# Fitting an antibody to a PilZ domain

The surface this antibody covers is made of strands and loops that mix acidic, basic and hydrophobic side chains. It belongs to a PilZ domain-containing protein from Candidatus Firestonebacteria. Every structure and effect on binding described here is a computed prediction, not a measurement.

Target sequence: MFEKRRNSRVNTIVKVDIFNYFSGKFIANGYITDVSYGGMRVESNKHFGDEDDILLKFVLNNGQYFENIKGRIVRTGKESFTYFYAIKFIDVSLRDKIRLWFYSKKMAKSDLN

Starting antibody Fv: VH: EVKLLESGPGLVQPSQTLSLTCTVSGFSLSSSYVSWVRQPPGKGLEWIAAINSFGDTGYNSALKSRLSINRDTSKSQVFLKMNSLQTEDTAIYFCTRRGNYRKRDYWGPGTMVTVSS VL: DIQMTQSPPSLSASLGDKVTITCQASQDIQNLVAWYQQKPGKAPRQLIRYANKLVLGTPSRFSGSGSGRDFSFSISNVASEDIASYYCLQDVRLYTFGAGTKLEIK

Computed backbone of the complex, before any changes:
């Protein structure tokens, strides 16, 4: 799983809705700070346990809609007033993997480094 | 410090309901993922149920109609209930806390449940 | 659901040997495989997670590899305390253990 630095021409906050893995019940929303083929980083005011499994729903900056994306929280962090989470995607359909992969490739190409 | 301890009835009869308790210490249930795993004598491991840090529950699909997992976070206890017991439910029942990259998994010593007339 | 086919069911090794155990998943599970050791009469213990990441306290003679569907677990320099049964686990869709591999020392 690769970290991606956003070299953004657009300062759009990307929201993510977070749901319980087994029941599908809503837990919280958060903000995606990075996304890749294999996972994402999220900020949220909600405290999650390490290694919880969750479901994710989000729309990326290219307008692509994803729902029922299974994730596992693999790292947690806290700053002053918010939590940061590294989330690994698990059990992602081939179609969704391909869409995430192409999105990640475009974002990597748009970085002028 | 981290400990899990299973308790249960030992011997039960077919068609009855199994009730097991996992008492934990050294960690909070509200921040942990706890599972039940069983092992029939001389056989392999079988995961049967889990409860996550939010109290969300998951079950082995083959057993789901007979299972219920609950917890009392204030008492540091996780409960497993299994209805309609059969002799093939004879096993050692373990409770276990999922590990992460910093912390290992922890298991109780297990409790033997024998289903026999 | 996802089946984990583990082989061999048993191994006999001499002290100092290298042994290898395999698991094959019925579908792509990325690197979401863990390996467990269960010594006789004891509860299991996770040794490796995410295919190749040693859990804290796992001796370095243990290793894991693989991705997708095919996974391997190896013990280099087998010692007498390694007498145990070993299980792979997938936790992508709920949980499935392999059938286990019993390691004996000659």
């Amino acid at each position: 799983m690769f970290e991606k630095r956003r070299n953004s021409r657009v300062n759009t906050i990307v929201k993510v809705d977070i749901f319980n893995y087994f029941s599908g019940k809503f837990i919280a929303n958060g903000y995606i700070t990075d996304v890749s083929y294999g996972g994402m980083r999220v900020e949220s005011n909600k405290h999650f346990g390490d290694e919880d499994d969750i479901l994710l729903k989000f729309v990326l900056n290219n307008g692509q809609y994803f729902e029922n994306i299974k994730g596992r929280i693999v790292r947690t962090g806290k700053e002053s007033f918010t939590y940061f989470y590294a989330i690994k995607f698990i059990d992602v359909s081939l179609r969704d993997k391909i869409r995430l992969w192409f999105y990640s490739k475009k974002m990597a190409k748009s970085d002028l480094n | 410090e981290v400990k899990l301890l299973e308790s249960g009835p030992g011997l039960v009869q077919p068609s009855q309901t199994l009730s097991l308790t996992c008492t934990v210490s050294g960690f909070s249930l509200s921040s942990s993922y706890v599972s039940w795993v069983r092992q029939p004598p001389g056989k392999g491991l079988e995961w049967i149920a889990a409860i996550n840090s939010f109290g969300d529950t998951g079950y082995n699909s083959a057993l789901k109609s007979r299972l219920s997992i609950n917890r009392d976070t204030s008492k540091s206890q996780v409960f497993l209930k299994m209805n309609s017991l059969q002799t093939e439910d004879t096993a050692i029942y373990f409770c276990t806390r999922r590990g992460n990259y910093r912390k290992r998994d922890y298991w109780g010593p297990g409790t033997m449940v024998t289903v026999s007339s | 659901d996802i089946q984990m086919t583990q082989s061999p069911p048993s191994l006999s090794a001499s002290l100092g040997d290298k042994v290898t155990i395999t698991c094959q998943a019925s579908q792509d599970i990325q690197n979401l495989v863990a390996w467990y050791q269960q010594k006789p009469g004891k509860a299991p213990r996770q040794l490796i997670r995410y295919a190749n990441k040693l859990v804290l306290g796992t001796p370095s003679r243990f290793s894991g590899s693989g991705s997708g569907r095919d996974f391997s677990f190896s013990i280099s320099n087998v010692a007498s305390e390694d007498i145990a049964s070993y299980y792979c686990l997938q936790d992508v869709r709920l949980y499935t253990f392999g059938a286990g591999t019993k390691l004996e020392i000659k």

Numbering runs sequentially along each chain. At the start, the heavy chain faces the target's F22 region and its acidic loop, D50 to D53, while the light chain meets target R72, K88, I90 and D91. Each design is built from the best design so far and compared with it.

## 1. Heavy-chain T57D and light-chain Y50I

Heavy-chain T57D with light-chain Y50I comes out far behind in the prediction. Before, T57 in CDR-H2 grazes target F22, and Y50 in CDR-L2 lies against target K88. The variant has no reliable pose, so its contacts are unknown, and neither mutation can be singled out.

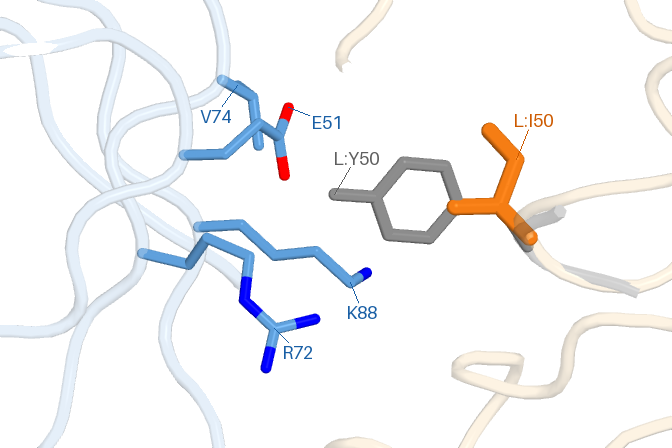
Light-chain Y50I, laid onto the earlier pose near target E51, R72, V74 and K88, with the old side chain gray, the new one orange and target residues blue. Only one of the repeated predictions is pictured each time, with dashes for its possible hydrogen bonds; the description keeps to bonds found in a majority of the models.

## 2. Light-chain L32F and D91N

Combining light-chain L32F and D91N is expected to hurt badly. L32 in CDR-L1 rests against target I90, while D91 in CDR-L3 holds target R72 through a salt bridge and a backbone hydrogen bond. The variant cannot be placed with confidence. Lost charge, added bulk or both may be responsible.

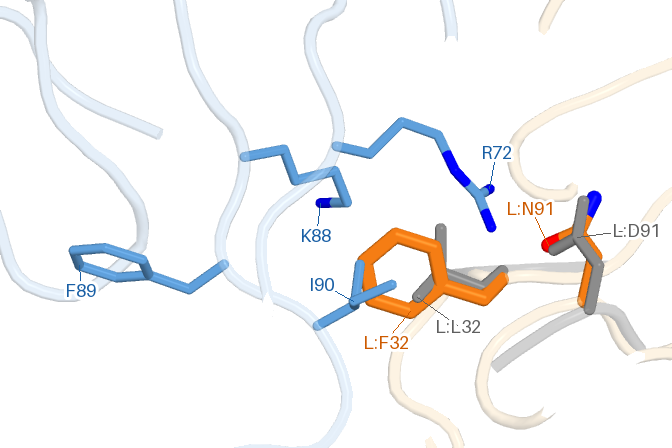
Light-chain L32F and D91N, laid onto the earlier pose near target R72, K88, F89 and I90.

## 3. Heavy-chain N52D and F54L

Heavy-chain N52D and F54L, both in CDR-H2, together come out ahead in the prediction. Leucine keeps the phenylalanine's contacts with target I27 and F48 and also reaches target K46. The new aspartate touches target D52, as the asparagine did, but now places like charges close together. That would normally be unfavorable, so the contacts do not readily explain the gain. Both mutations are carried forward.

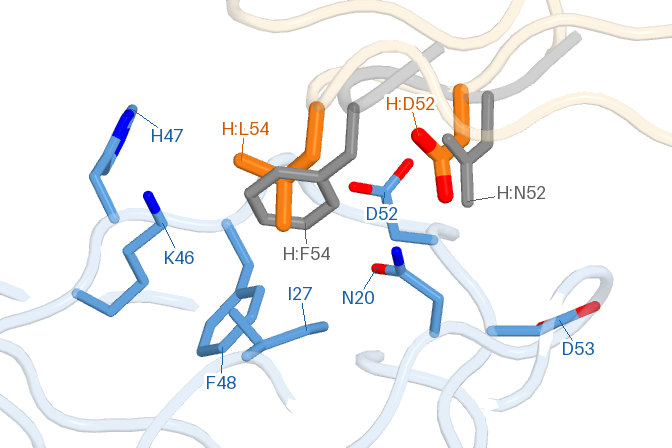
Heavy-chain N52D and F54L near target N20, I27, K46, F48 and D52.

## 4. Heavy-chain D56T

Heavy-chain D56T is expected to hurt greatly. This CDR-H2 aspartate sits against target N20 and F22, hydrogen-bonding to the backbone of F22 and to both the backbone and side chain of S23. With threonine, no dependable pose emerges. The carboxylate plausibly anchors this target loop in a way that a hydroxyl cannot.

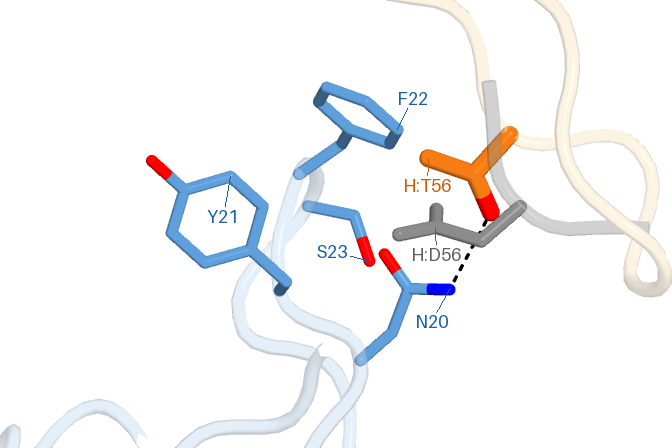
Heavy-chain D56T beside target N20, Y21, F22 and S23.

## 5. Heavy-chain T57S

Heavy-chain T57S puts the design far ahead in the prediction. Threonine and serine both merely brush target F22, but the contacts around them shift. Heavy-chain D52 gains a hydrogen bond to target N20 and contact with F22, and heavy-chain L54 trades target F48 for N20. Heavy-chain S53 and D56 lose hydrogen bonds to the backbone of target G49 and F22, respectively. Removing a methyl group may let CDR-H2 settle differently. The serine is kept.

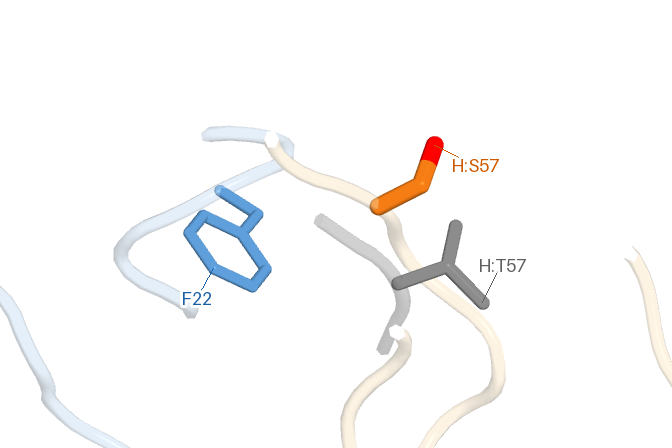
Heavy-chain T57S beside target F22.

## 6. Light-chain Q30S and L32I

Light-chain Q30S and L32I, both in CDR-L1, are expected to help. Q30 hydrogen-bonds to the backbone of target F89 and I90, whereas serine only skims target K97. Isoleucine, like leucine, nestles against target K88 and I90. Elsewhere, the backbone of light-chain D91 gains a hydrogen bond to target K70, and light-chain D28 loses its salt bridge to target K97. This comparison cannot divide the credit, and both mutations join the best design so far.

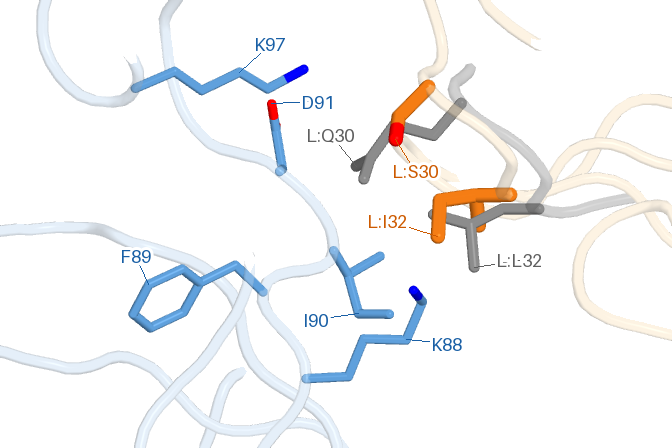
Light-chain Q30S and L32I near target K88, F89, I90, D91 and K97.

## 7. Heavy-chain S53R and S57D

With heavy-chain S53R and S57D, the design falls far behind in the prediction. S53 in CDR-H2 hydrogen-bonds to target D52 through its hydroxyl and its backbone. Arginine replaces these bonds with a salt bridge to the same residue and a hydrogen bond to the backbone of target F48. Heavy-chain position 57 still only grazes target F22, and heavy-chain N100 loses its bond to target E51. Either mutation could be at fault, but a new salt bridge clearly guarantees nothing.

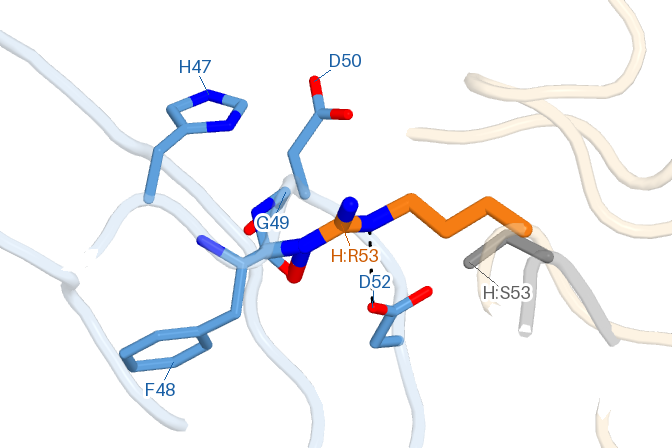
Heavy-chain S53R near target H47, F48, G49, D50 and D52.

## 8. Heavy-chain S53Y

On its own, heavy-chain S53Y is expected to hurt severely. Tyrosine spreads across target F48, G49 and D52 but gives up the serine's hydrogen bonds to D52. Heavy-chain Y101 also loses its hold on target D50. A small polar residue seems to suit this edge of the acidic loop better than a large ring.

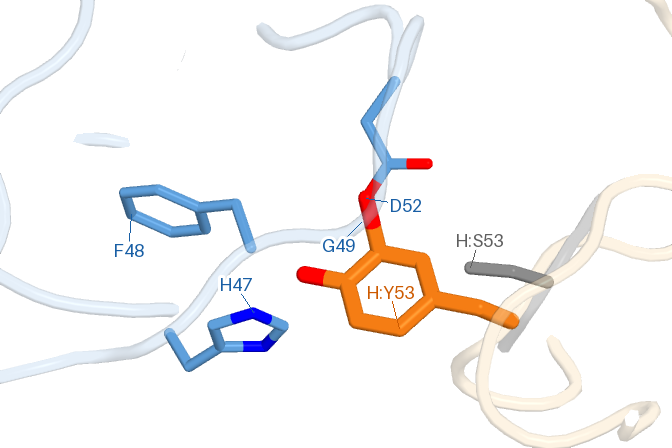
Heavy-chain S53Y near target H47, F48, G49 and D52.

## 9. Heavy-chain R102F

Heavy-chain R102F in CDR-H3 comes out far behind in the prediction. In the best design so far, the arginine forms salt bridges with target D50 and E51. Phenylalanine leans on target R75 instead, and heavy-chain N100 and Y101 lose their hydrogen bonds to target E51 and D50. The positive charge probably helps hold CDR-H3 against the acidic loop.

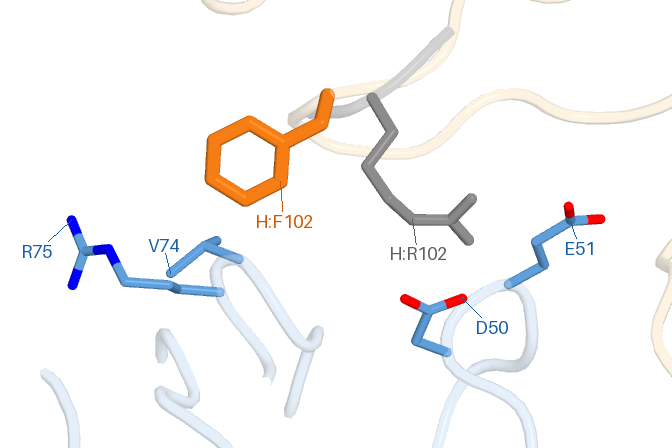
Heavy-chain R102F among target D50, E51, V74 and R75.

## 10. Light-chain R93D

Reversing a CDR-L3 charge with light-chain R93D is expected to hurt a great deal. The arginine's salt bridge to target D91 gives way to a hydrogen bond between aspartate and target Y21. Light-chain N31 and Y50 also lose contact with target K88, and light-chain D91 lets go of target K70. Losing the charge pair appears to loosen the light chain more widely.

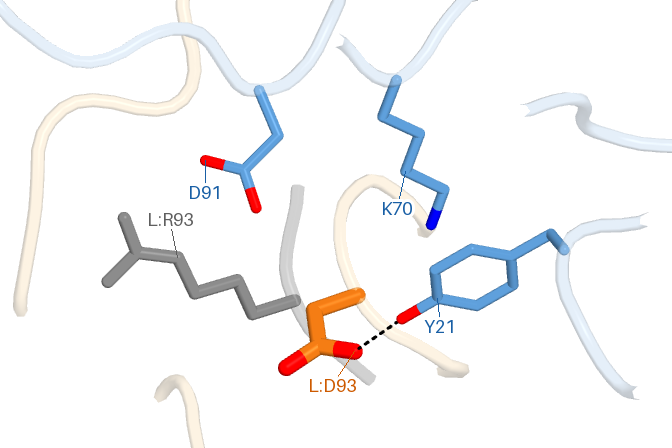
Light-chain R93D near target Y21, K70 and D91.

## 11. Light-chain I32L

Light-chain I32L, which restores leucine while keeping S30, lands far behind in the prediction. Both isomers touch target K88 and I90, so the local contacts do not explain the gap. Farther away, heavy-chain D52 loses target N20 and F22, and CDR-H2 regains contacts it had before design 5. Side-chain shape here may influence how the whole antibody sits. The reversal also suggests that isoleucine contributes to the gain in design 6.

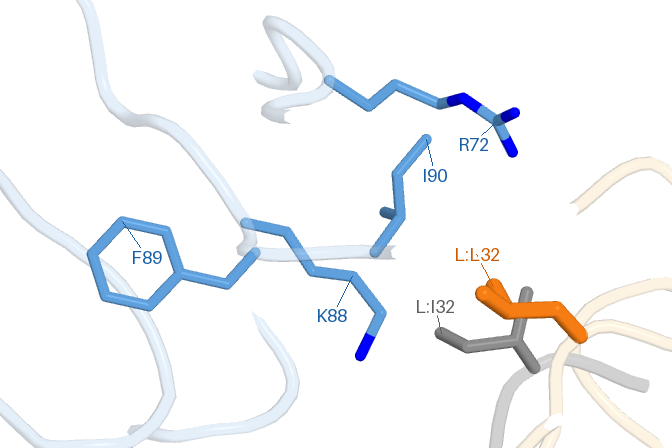
Light-chain I32L near target R72, K88, F89 and I90.

## 12. Heavy-chain D52L and light-chain D91S

Heavy-chain D52L with light-chain D91S is expected to hurt heavily. The first removes the carboxylate that hydrogen-bonds to target N20, and the second removes the one paired with target R72. The prediction finds no convincing pose. Relieving the like-charge contact with target D52 evidently does not rescue the pair, though the cost of each mutation is unknown.

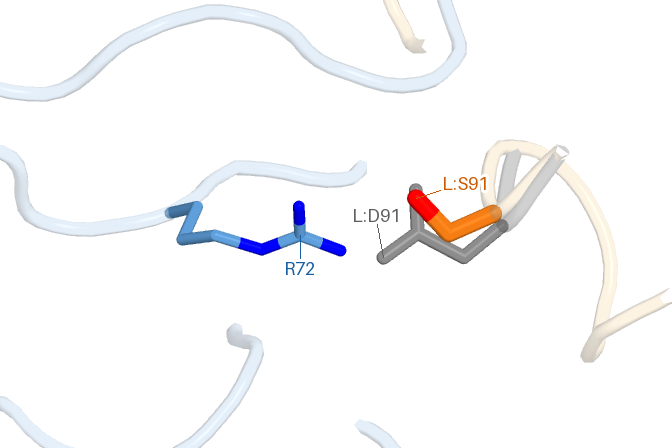
Light-chain D91S, laid onto the earlier pose beside target R72.

## 13. Heavy-chain L54P

Heavy-chain L54P comes out behind in the prediction. Leucine lies against target N20 and I27, while proline makes only glancing contact with target N20 and D52. Light-chain D91 also loses its backbone bond to target K70. Proline restricts the backbone and lacks an amide hydrogen, either of which could disturb CDR-H2.

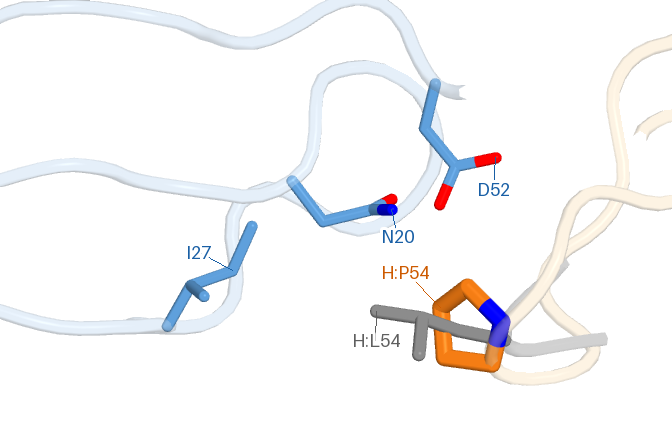
Heavy-chain L54P near target N20, I27 and D52.

## 14. Heavy-chain D56T

Heavy-chain D56T, now in a background carrying the mutations of designs 5 and 6, is again expected to hurt greatly. This time there is a pose to inspect. Threonine touches target F22 and S23 but lacks the aspartate's hydrogen bond to S23 and its contact with N20. This supports the inference that the position needs more than simple contact.

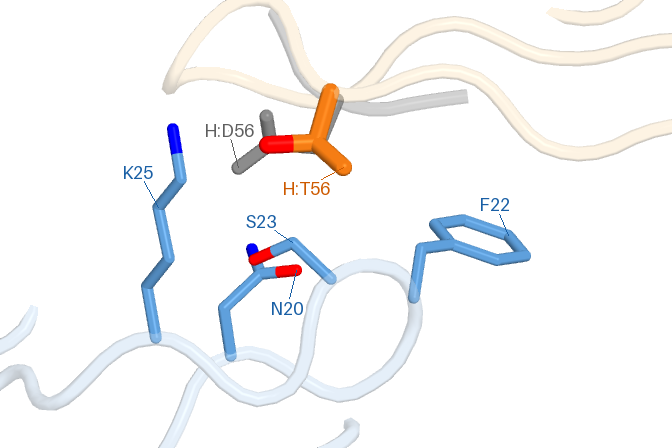
Heavy-chain D56T near target N20, F22, S23 and K25.

## 15. Heavy-chain R98Y and light-chain Y50D

Heavy-chain R98Y and light-chain Y50D leave the design far behind in the prediction. R98 in CDR-H3, although close to the like charge of target R72, pairs with target D53 and hydrogen-bonds to the backbone of target E51. Y50 rests against target K88. An aspartate might in principle attract that lysine, but the variant yields no trustworthy pose, and the two effects cannot be separated.

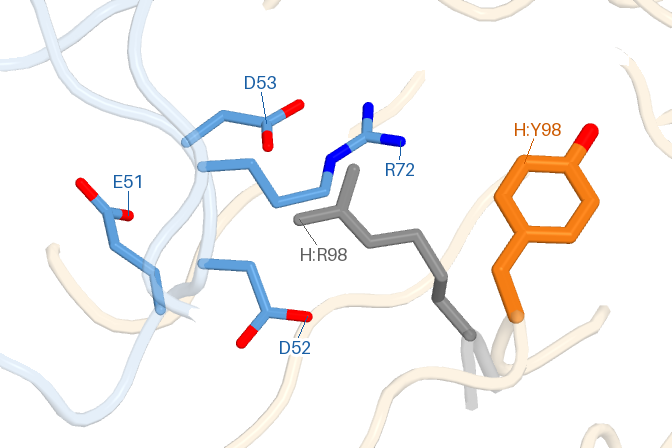
Heavy-chain R98Y near target E51, D52, D53 and R72.

## 16. Light-chain N31Y

Light-chain N31Y in CDR-L1 is expected to hurt. Like asparagine, tyrosine hydrogen-bonds to target K88, and it also presses against that lysine. Light-chain V92 gains contact with target I90 as well. These added contacts leave the setback unexplained.

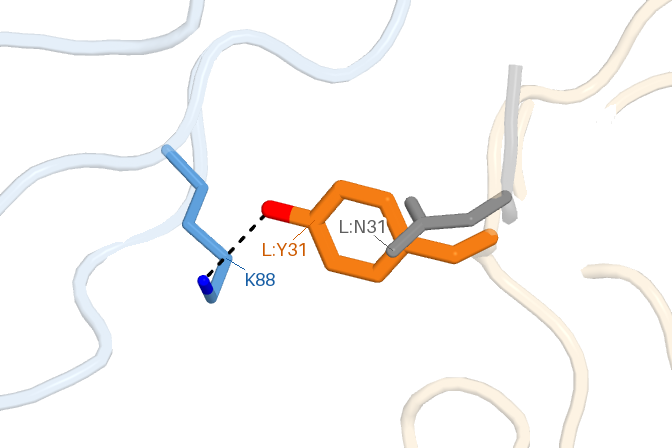
Light-chain N31Y beside target K88.

## 17. Light-chain I32N

Light-chain I32N comes out about level in the prediction. Where isoleucine offers nonpolar contact with target K88 and I90, asparagine hydrogen-bonds to K88 and to the backbone of I90, while still touching I90. These polar bonds may make up for the lost hydrophobic surface, so the site need not be filled by a nonpolar residue. Isoleucine stays.

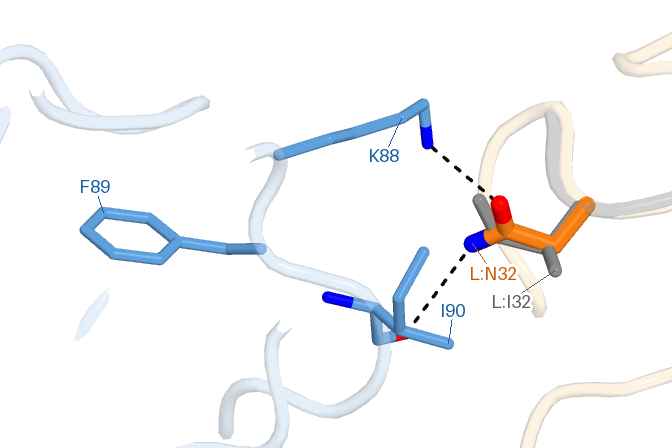
Light-chain I32N near target K88, F89 and I90.

## 18. Heavy-chain L54G

Heavy-chain L54G is expected to make little difference. Glycine gives up the leucine's contacts with target N20 and I27 and only brushes target D52, while light-chain D28 regains its salt bridge to target K97. Since the side chain appears dispensable, the setback with proline more likely reflects backbone constraint than lost packing. Leucine stays.

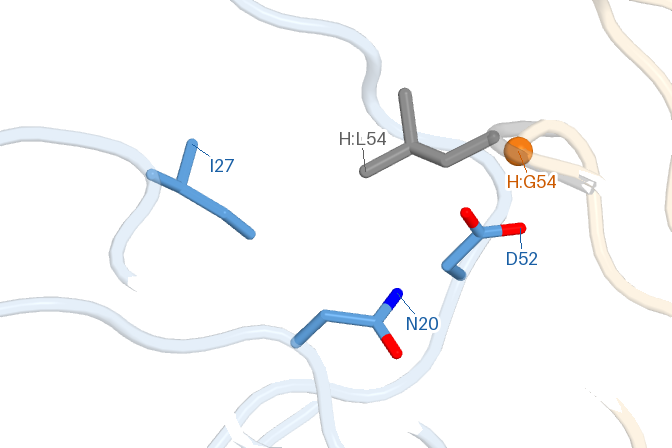
Heavy-chain L54G near target N20, I27 and D52.

## What the target asks of a binder

The best design overall is design 6, carrying heavy-chain N52D, F54L and T57S and light-chain Q30S and L32I. It comes out far ahead of the starting antibody in the prediction, with a confidently modelled interface.

Final antibody Fv: VH: EVKLLESGPGLVQPSQTLSLTCTVSGFSLSSSYVSWVRQPPGKGLEWIAAIDSLGDSGYNSALKSRLSINRDTSKSQVFLKMNSLQTEDTAIYFCTRRGNYRKRDYWGPGTMVTVSS VL: DIQMTQSPPSLSASLGDKVTITCQASQDISNIVAWYQQKPGKAPRQLIRYANKLVLGTPSRFSGSGSGRDFSFSISNVASEDIASYYCLQDVRLYTFGAGTKLEIK

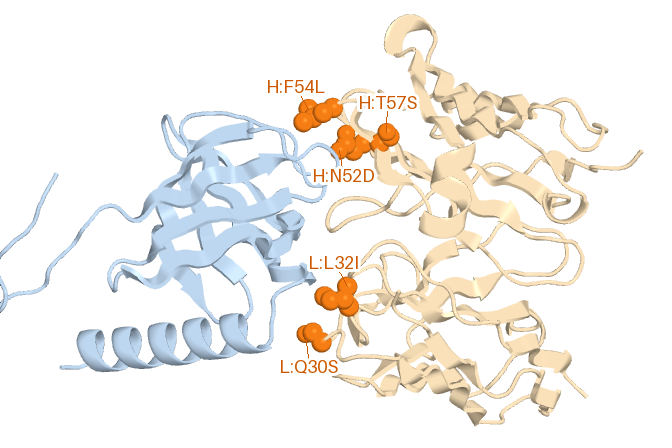
The final complex, with the target pale blue, the binder pale orange and side chains that differ from the start as orange spheres.

The predictions favor matching charge to each patch. The target's acidic loop meets heavy-chain R98, R102 and K103, target D91 meets light-chain R93, and target R72 meets light-chain D91. The evidence is most direct for heavy-chain R102 and light-chain R93, each mutated alone.

In CDR-H2, they favor compact polar side chains: serine at 53 for target D52, aspartate at 56 for target S23, and serine at 57 near target F22, which heavy-chain Y33, A50 and D52 surround. Heavy-chain position 54 accepts leucine or glycine. Near target K88 and I90, they favor isoleucine or asparagine at light-chain 32 and asparagine at 31.

The predictions argue against removing or reversing the paired charges, and against tyrosine at heavy-chain 53 or light-chain 31, proline at heavy-chain 54, threonine at heavy-chain 56 and leucine at light-chain 32. On this surface, they favor preserving well-placed polar bonds over adding bulk for extra contact.